The target is a glycosyltransferase family 9 protein from Helicobacter.

Target sequence: MQDLTHIAFHRCNKLGDNIVALKAFYAAKILYPHAKILIYTNTLGANLYACVPFIDEIINLDEHKALPRRSIDILIITHKMAANIDFAKRTGAKRVIMQAHLSNLFLPNFLKDFNFSVKSRLESDNILRYVRMIDKSHFDSMLPTIDFTQAKLQSAPANQRYVQQFLDSHALAHQPLIGINIFGSGQSAWNFSLDVWLELIRTLARTYPMLTFILTSRAQSPLCSVCFDEPNIIVFANNDDILNLVALTSHLAMLVSVDTGNIHMADNLGIPRVGLYLRSVLNRWAAIGFNNQSFSTKNFVDTCINKGGGIAERAEEFASLSVATGQDPNPLAPQFLTLVCEKLAQWLEICLNTPKETKGAVYENRKHQS

Starting minibinder sequence: MIDLSADTKKEMFAVINDALIYLYLKHRKNKKKAAYIFKLKKQYDKLEDDENVDIDVVRKEYLKVVKYYKKNK

Structure prediction before any mutation:
């Protein structure tokens, strides 16, 4: 496909969903450098993508009653539902790529992905698969040359100043910064209770007085009313600007987070991360989508089929504890603490630039769950 | 083989669609089965269009489709 002028994506989802799509957006721009990359998204996506240099145009569908007219050679629909098929028809795109749906089987300008392995493949790769469908030969020949560590979010200078002023207002913010996000999307039976999280956070802060722990939250979260005696615990109560979180995350030496947008932001920005996950979603949502590894076209297809649970075999910047469906997560807090401490020890040389006073005991944690 | 497990509404909808596509591709020359597959599709489309649909309603449809898939795969 040599003469593409406009390649569009539709991605209207939550923070993590929108972040993992950046891999595909970047691949499309690298493979088709003369094409305009257009993103149809929601308000969250429009704000998130605002400073991304490889996105040429953003259309916020929450702000448009009538769809702006665009000449679109290829439209990629990333979520398979009937409403999105109707949306694709309204754009008038010359070709539409999306996962197969009974409503698109007989539409001649739709190229259908028959992907029955969605749950066993990283979501970033599920979306990247659609970019391959534009021109498989071109994609396969170029894939080894694509550096996905460059598919990064950016923030504006105002966001950088906002975060720098926050950091400057805290005496211990000059120490290496460990982010902690305890808040999941919606109701999360697999998440620790607040009291368990607070005990874990206080234990980390007391064990590592040479590190500063930044608790990320919105302005009216339960964390805003907690009194911390530990001088190296700081609450970052963000305003509603998601790019402040991007700027803050870029300052972190490590992120500890539940499975939500924050951990995918750390993945995108190359920040070491430790996650708490529901086991059944780990293969699809592990925060390893932006770690640059060269895969052959065979390895790309073959390695996107992951087994359920427990295996963090190749993501040296990512570790996770996974909770089984129906399992009470709270008794696992000591194991999660051990995992975090092991990763802090493993990364201390990088995080601390080899400080002489940080060679403490290293936790050994060989958590195994079958 | 399709992983039939699902814990969220989004996962349940994905399993329904994948199962019905697989069954359609396998049984498309059987007019009775094809008609029933599209009947199941109409029900799932109604549920998917409702952002606030109760997960228990979605689970009921999901389980019906999984049972049919296991019998006819």
């Amino acid at each position: 496909m040599q003469d593409l002028t406009h390649i569009a994506f539709h991605r209207c989802n939550k923070l993590g969903d929108n972040i993992v799509a950046l891999k595909a957006f970047y691949a499309a721009k690298i493979l088709y450098p003369h094409a305009k990359i257009l993103i149809y998204t929601n308000t969250l996506g429009a704000n998130l993508y605002a400073c991304v240099p490889f996105i040429d145009e953003i259309i916020n569908l929450d702000e448009h009653k009538a769809l702006p007219r665009r000449s679109i050679d290829i439209l990629i629909i990333t979520h398979k539902m009937a409403a999105n098929i109707d949306f694709a028809k309204r754009t008038g795109a010359k070709r539409v790529i999306m996962q197969a749906h009974l409503s698109n089987l007989f539409l001649p300008n739709f190229l259908k992905d028959f992907n029955f392995s969605v749950k066993s493949r990283l979501e970033s790769d599920n979306i990247l698969r659609y970019v391959r469908m534009i021109d498989k030969s071109h994609f396969d020949s170029m894939l080894p040359t694509i550096d996905f560590t460059q598919a990064k979010l950016q923030s504006a200078p105002a966001n950088q100043r906002y975060v720098q002023q926050f950091l400057d207002s805290h005496a211990l913010a000059h120490q290496p910064l460990i982010g902690i996000n305890i808040f999941g999307s919606g109701q999360s039976a697999w998440n620790f209770s607040l009291d368990v999280w607070l005990e874990l956070i206080r234990t980390l802060a007391r064990t590592y007085p040479m590190l500063t722990f930044i608790l990320t939250s919105r302005a009216q979260s339960p964390l805003c009313s907690v009194c911390f005696d530990e001088p190296n615990i700081i609450v970052f109560a963000n305003n509603d600007d998601i790019l402040n979180l991007v700027a803050l995350t870029s300052h972190l030496a490590m992120l500890v987070s539940v499975d939500t947008g924050n951990i995918h932001m750390a993945d995108n920005l190359g920040i070491p991360r430790v996650g708490l996950y529901l086991r059944s979603v780990l293969n699809r949502w592990a925060a390893i989508g932006f770690n640059n590894q060269s895969f052959s076209t065979k390895n790309f297809v073959d390695t996107c089929i992951n087994k359920g649970g427990g295996i963090a075999e190749r993501a040296e910047e990512f570790a996770s504890l996974s909770v089984a469906t129906g399992q009470d997560p709270n008794p696992l807090a000591p194991q999660f603490l051990t995992l975090v401490c092991e990763k802090l020890a493993q990364w201390l040389e990088i995080c601390l630039n080899t400080p002489k006073e940080t060679k403490g005991a290293v936790y050994e944690n060989r958590k195994h769950q079958s | 083989m399709i992983d039939l497990s699902a814990d969220t509404k989004k996962e349940m909808f994905a399993v329904i669609n994948d199962a019905l596509i697989y069954l359609y591709l396998k049984h498309r020359k059987n007019k009775k089965k094809a008609a029933y597959i599209f009947k199941l599709k109409k029900q799932y489309d109604k549920l998917e269009d409702d952002e606030n649909v109760d997960i228990d309603v979605v689970r009921k449809e999901y389980l019906k489709v999984v049972k049919y898939y296991k019998k006819n795969k």

Every structure and binding effect described here is a computational prediction, not a measurement.

## Step 1: A14->D/N17->T

We begin in the binder's first helix. A14 only grazes the target's K80, while N17 rests against K80 and H101 and hydrogen-bonds to the backbone of A100.

The predicted effect is positive, so both mutations stay. D14 forms salt bridges with the target's K80 and R284, while T17 keeps only the K80 contact. An acid between basic side chains plausibly outweighs the lost hydrogen bond, though we cannot credit either mutation alone.

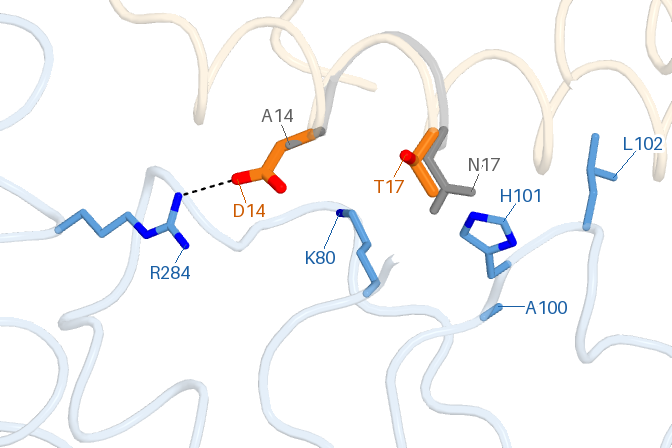
A14->D/N17->T near the target's K80, A100, H101, L102 and R284, with old side chains gray, new ones orange and target residues blue. In every panel, a dashed line is a polar contact in that particular model; only those that persist from model to model count as bonds in the text.

## Step 2: D56->K

D56, in the binder's third helix, has no lasting contact with the target.

Against the best design so far, the predicted effect is neutral, and we keep the aspartate. The lysine makes no lasting contact either, which probably explains why reversing this charge matters so little.

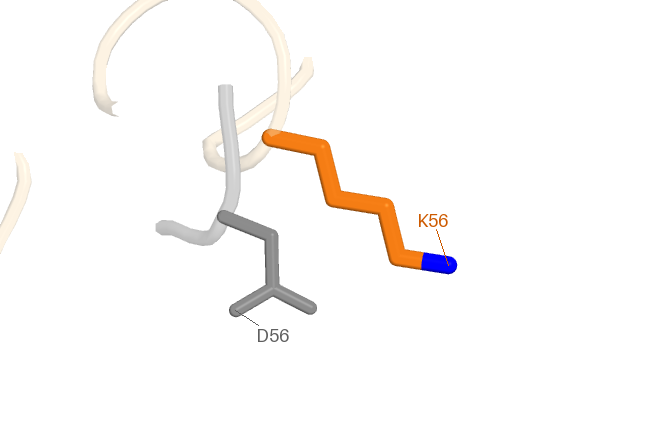
D56->K, with no target residue near enough to draw.

## Step 3: V15->D/D49->L

V15, in the binder's first helix, does not engage the target. D49, in the second, just brushes the target's M81 and A83.

Here the predicted effect is strongly positive, and we carry both forward. D15 forms a salt bridge with the target's K119, and D14 gains a hydrogen bond to its H79. L49 makes no stable contact. The new charge pair is the likeliest explanation, but leucine could also help by favoring the helix.

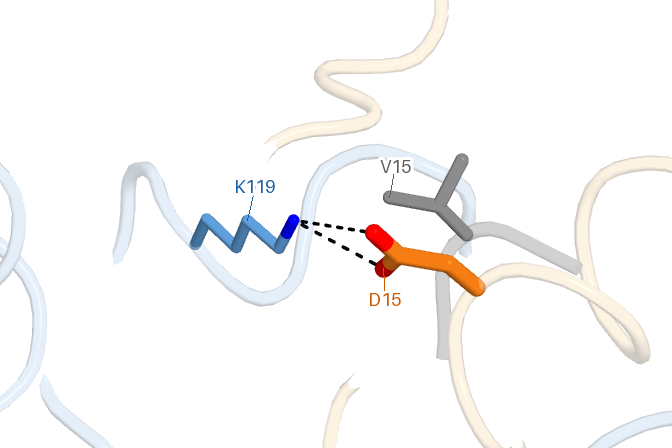
V15->D beside the target's K119.

## Step 4: D18->E

The binder's D18, in the first helix, forms a salt bridge with the target's K80 and lies against F116.

The longer acid has a negative predicted effect, so D18 stays. E18 keeps both contacts and adds a hydrogen bond to the target's Q99, but the binder's K10 and D14 let go of H79. The extra length may disturb the neighboring fit.

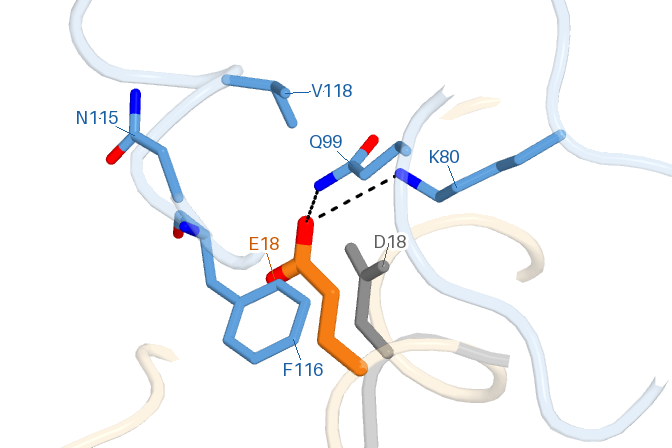
D18->E among the target's K80, Q99, N115, F116 and V118.

## Step 5: L4->R/D15->E

L4, in the binder's opening loop, skims the target's K119, the salt-bridge partner of D15.

We set this pair aside, because its predicted effect is negative. E15 keeps the bridge and R4 makes no lasting contact. Meanwhile the binder's I2 and Y22 leave the target's F116, and D3 loses its backbone hydrogen bond to K119. Either a positive charge near K119 or the longer acid could be responsible.

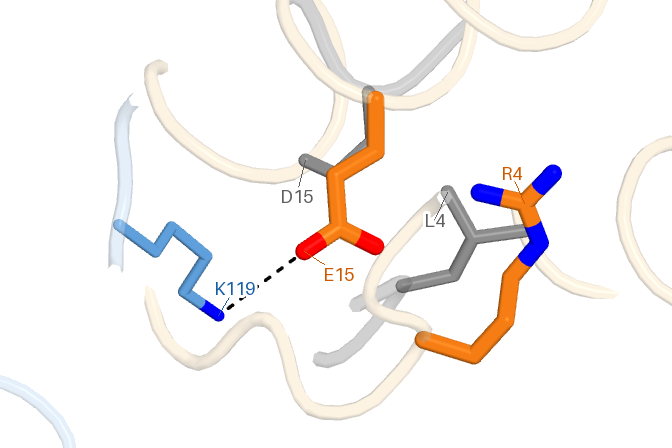
L4->R/D15->E around the target's K119.

## Step 6: E48->M

E48, in the binder's second helix, leans on the target's M81.

With methionine, the predicted effect is negative, and glutamate remains. M48 still touches M81, so the contacts do not explain the decline. Perhaps the negative charge is useful near the target's K80, even without a direct salt bridge.

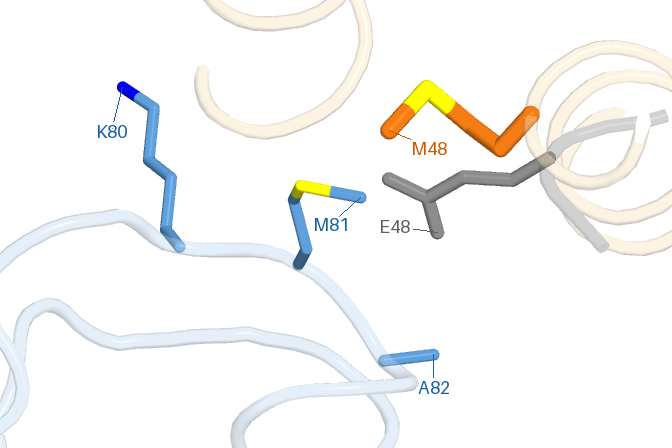
E48->M next to the target's K80, M81 and A82.

## Step 7: K10->R/E48->F

K10, in the binder's first helix, hydrogen-bonds to the target's N13, forms a salt bridge with its D17 and lies against H79. The binder's E48 rests on M81.

The pair has a strongly negative predicted effect and is dropped. R10 keeps only the salt bridge, and F48 stays on the target's M81. Arginine's broad tip may fit poorly, but the lost charge at 48 could equally be the cause.

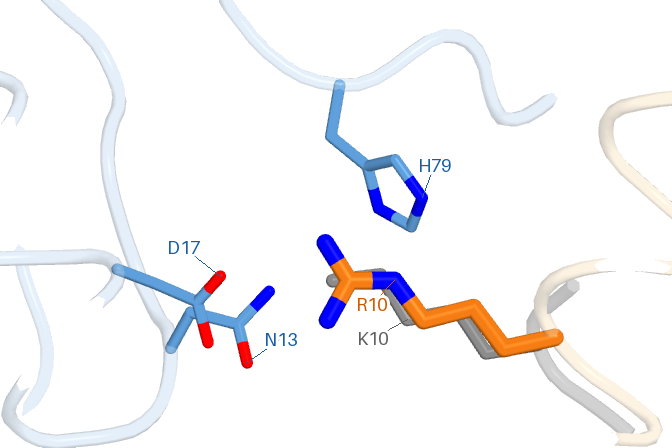
K10->R with the target's N13, D17 and H79.

## Step 8: Y44->D

Y44, in the binder's second helix, now makes only glancing contact with the target's K80 and H101.

The predicted effect is sharply negative, and we retain tyrosine. The variant cannot be placed on the target with confidence, so we have no new contacts to read. The ring may support the binder's own fold in a way that a small acid cannot.

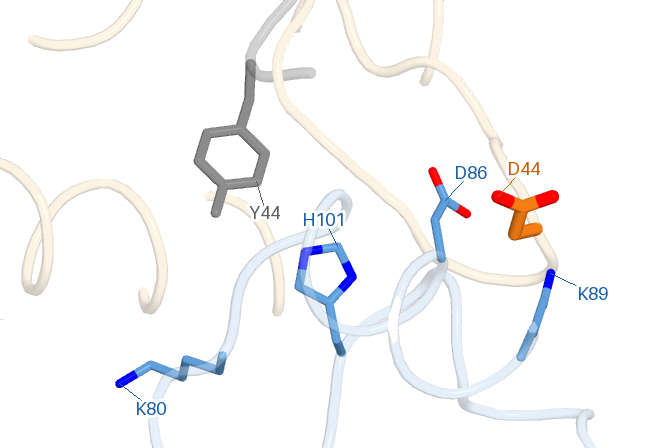
Y44->D, overlaid on the earlier design's pose, near the target's K80, D86, K89 and H101.

## Step 9: T17->H/E48->V

At this point, the binder's T17 sits against the target's K80 and H101, and E48 against M81.

Together the mutations have a large negative predicted effect, so neither is kept. H17 adds contact with the target's L102, including a hydrogen bond to its backbone, while V48 loses M81. D14 also loses its bond to the target's H79. Histidine may crowd the site, though losing glutamate might be enough by itself.

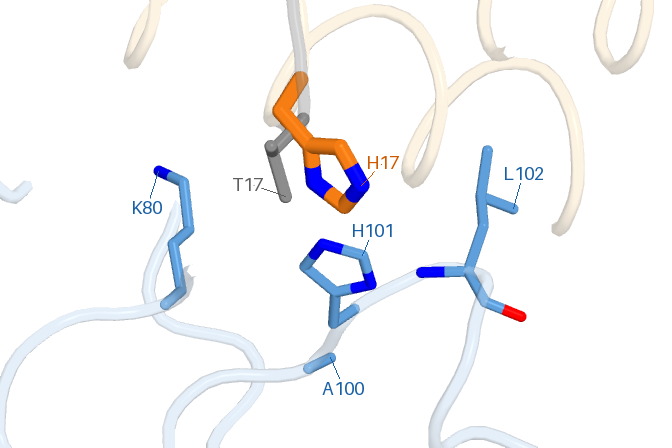
T17->H beside the target's K80, A100, H101 and L102.

## Step 10: K41->A

K41, in the binder's second helix, touches the target's L102 and S103 and hydrogen-bonds to the latter.

Trimming it has a positive predicted effect, giving us a new best design so far. A41 touches only L102, but the binder's D45, a turn along, now meets the target's A82 and hydrogen-bonds to H101. Removing a long, charged side chain may let this helix settle more comfortably.

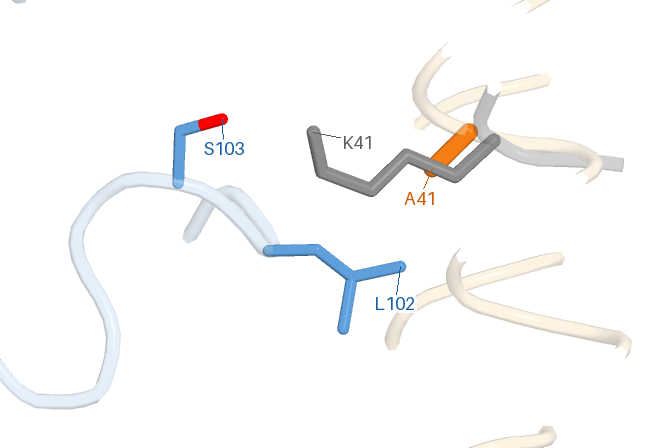
K41->A facing the target's L102 and S103.

## Step 11: E48->K

We return to the binder's E48, still resting on the target's M81.

For this charge reversal, the predicted effect is strongly negative, and we discard it. K48 keeps M81 and hydrogen-bonds to the backbone of the target's K80. However, the binder's K10 and D14 lose H79, and K10 ends up near the target's like-charged R284. This basic region seems to disfavor another positive charge.

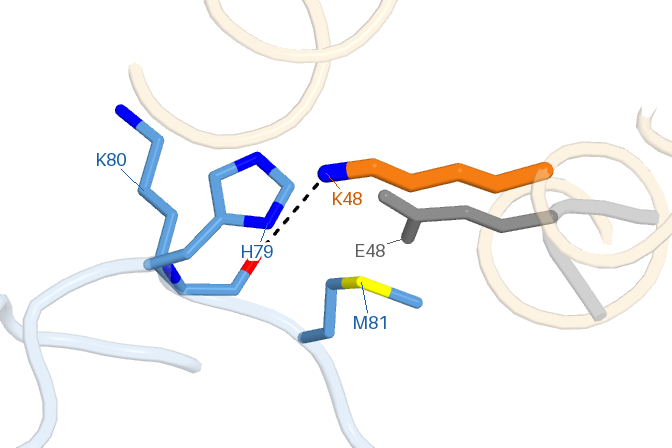
E48->K near the target's H79, K80 and M81.

## Step 12: E48->W

Next, tryptophan replaces the same binder glutamate beside the target's M81.

Glutamate stays, since the predicted effect is large and negative. W48 covers the target's H79 as well as M81, so lack of contact is not the explanation. Every replacement tried here removes the negative charge, which suggests that the charge matters more than added surface.

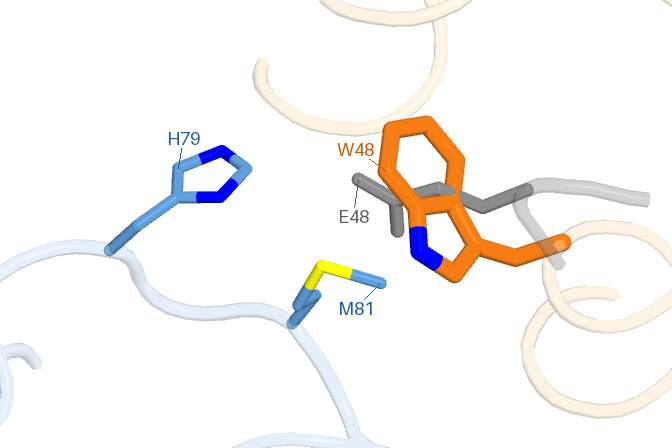
W in place of E48, against the target's H79 and M81.

## Step 13: L20->K/L49->F

L20, in the binder's first helix, lightly touches the target's L102. L49, in the second, is at most in faint contact with M81 and A83.

The predicted effect is heavily negative, and both leucines remain. K20 lies against the target's L102, while F49 only grazes C12 and A83. A charge beside a nonpolar side chain may be costly, but we cannot separate that from the bulkier ring.

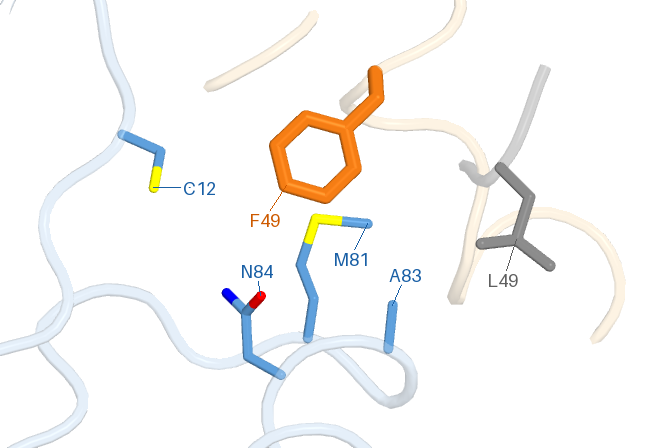
L49->F, with the old binder overlaid on the new pose, near the target's C12, M81, A83 and N84.

## Step 14: D15->W

The binder's D15 holds a salt bridge with the target's K119.

Tryptophan brings a strongly negative predicted effect and is not adopted. W15 finds no stable partner, the binder's D3 loses its backbone bond to K119, and Y22 leaves the target's F116. This supports the idea that the charge pair anchors this part of the binder.

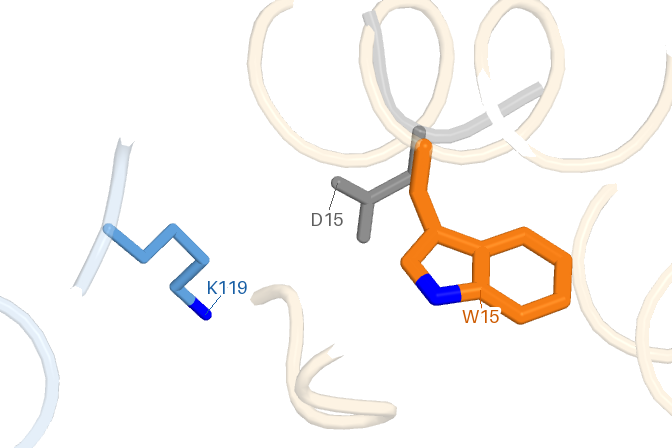
D15->W by the target's K119.

## Step 15: I21->A

I21, in the binder's first helix, nestles among the target's A100, H101, L102, L105, F114 and F116.

The predicted effect is negative, so isoleucine stays. A21 merely brushes L102. A methyl group is probably too small to fill this largely hydrophobic patch.

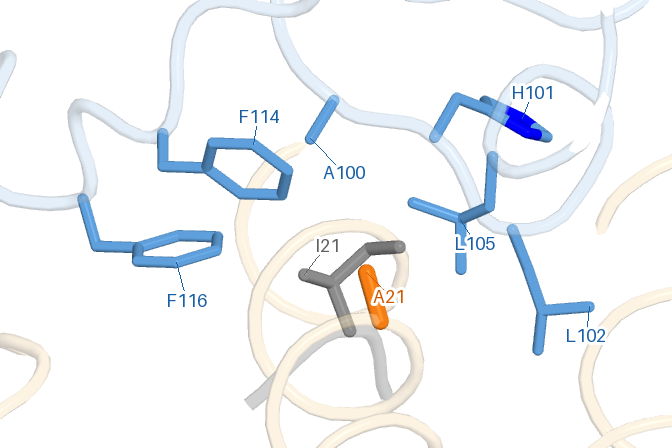
I21->A amid the target's A100, H101, L102, L105, F114 and F116.

## The resulting design

The best design overall comes from step 10 and carries A14->D/V15->D/N17->T/K41->A/D49->L. Relative to the start, the predicted effect is strongly positive, and the interface is modelled with confidence.

Final sequence: MIDLSADTKKEMFDDITDALIYLYLKHRKNKKKAAYIFKLAKQYDKLELDENVDIDVVRKEYLKVVKYYKKNK

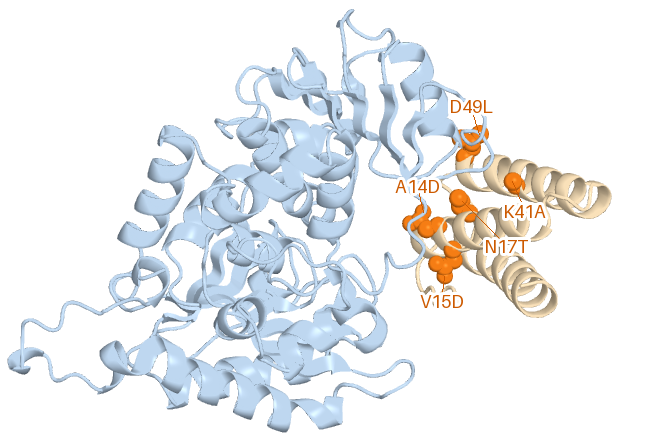
The final complex, with the target pale blue, the binder pale orange and side chains that differ from the start as orange spheres.

So what does this target want? The predictions favor a hydrophobic center, with the binder's I21 filling the patch around the target's L102, L105, F114 and F116, flanked by Y22, Y24, L25 and F38. Beside it, they favor short acids: the binder's D14 and D18 at the target's H79 and K80, and D15 at K119. The binder's K10 pairs with the target's D17.

On the binder's second helix, the predictions favor a small residue at 41, tyrosine at 44 and glutamate at 48, with D45 reaching the target's H101. They argue against shrinking I21, lengthening D18, putting an acid at 44, or trading the negative charge at 15 or 48 for bulk, even when a replacement touches more of the target.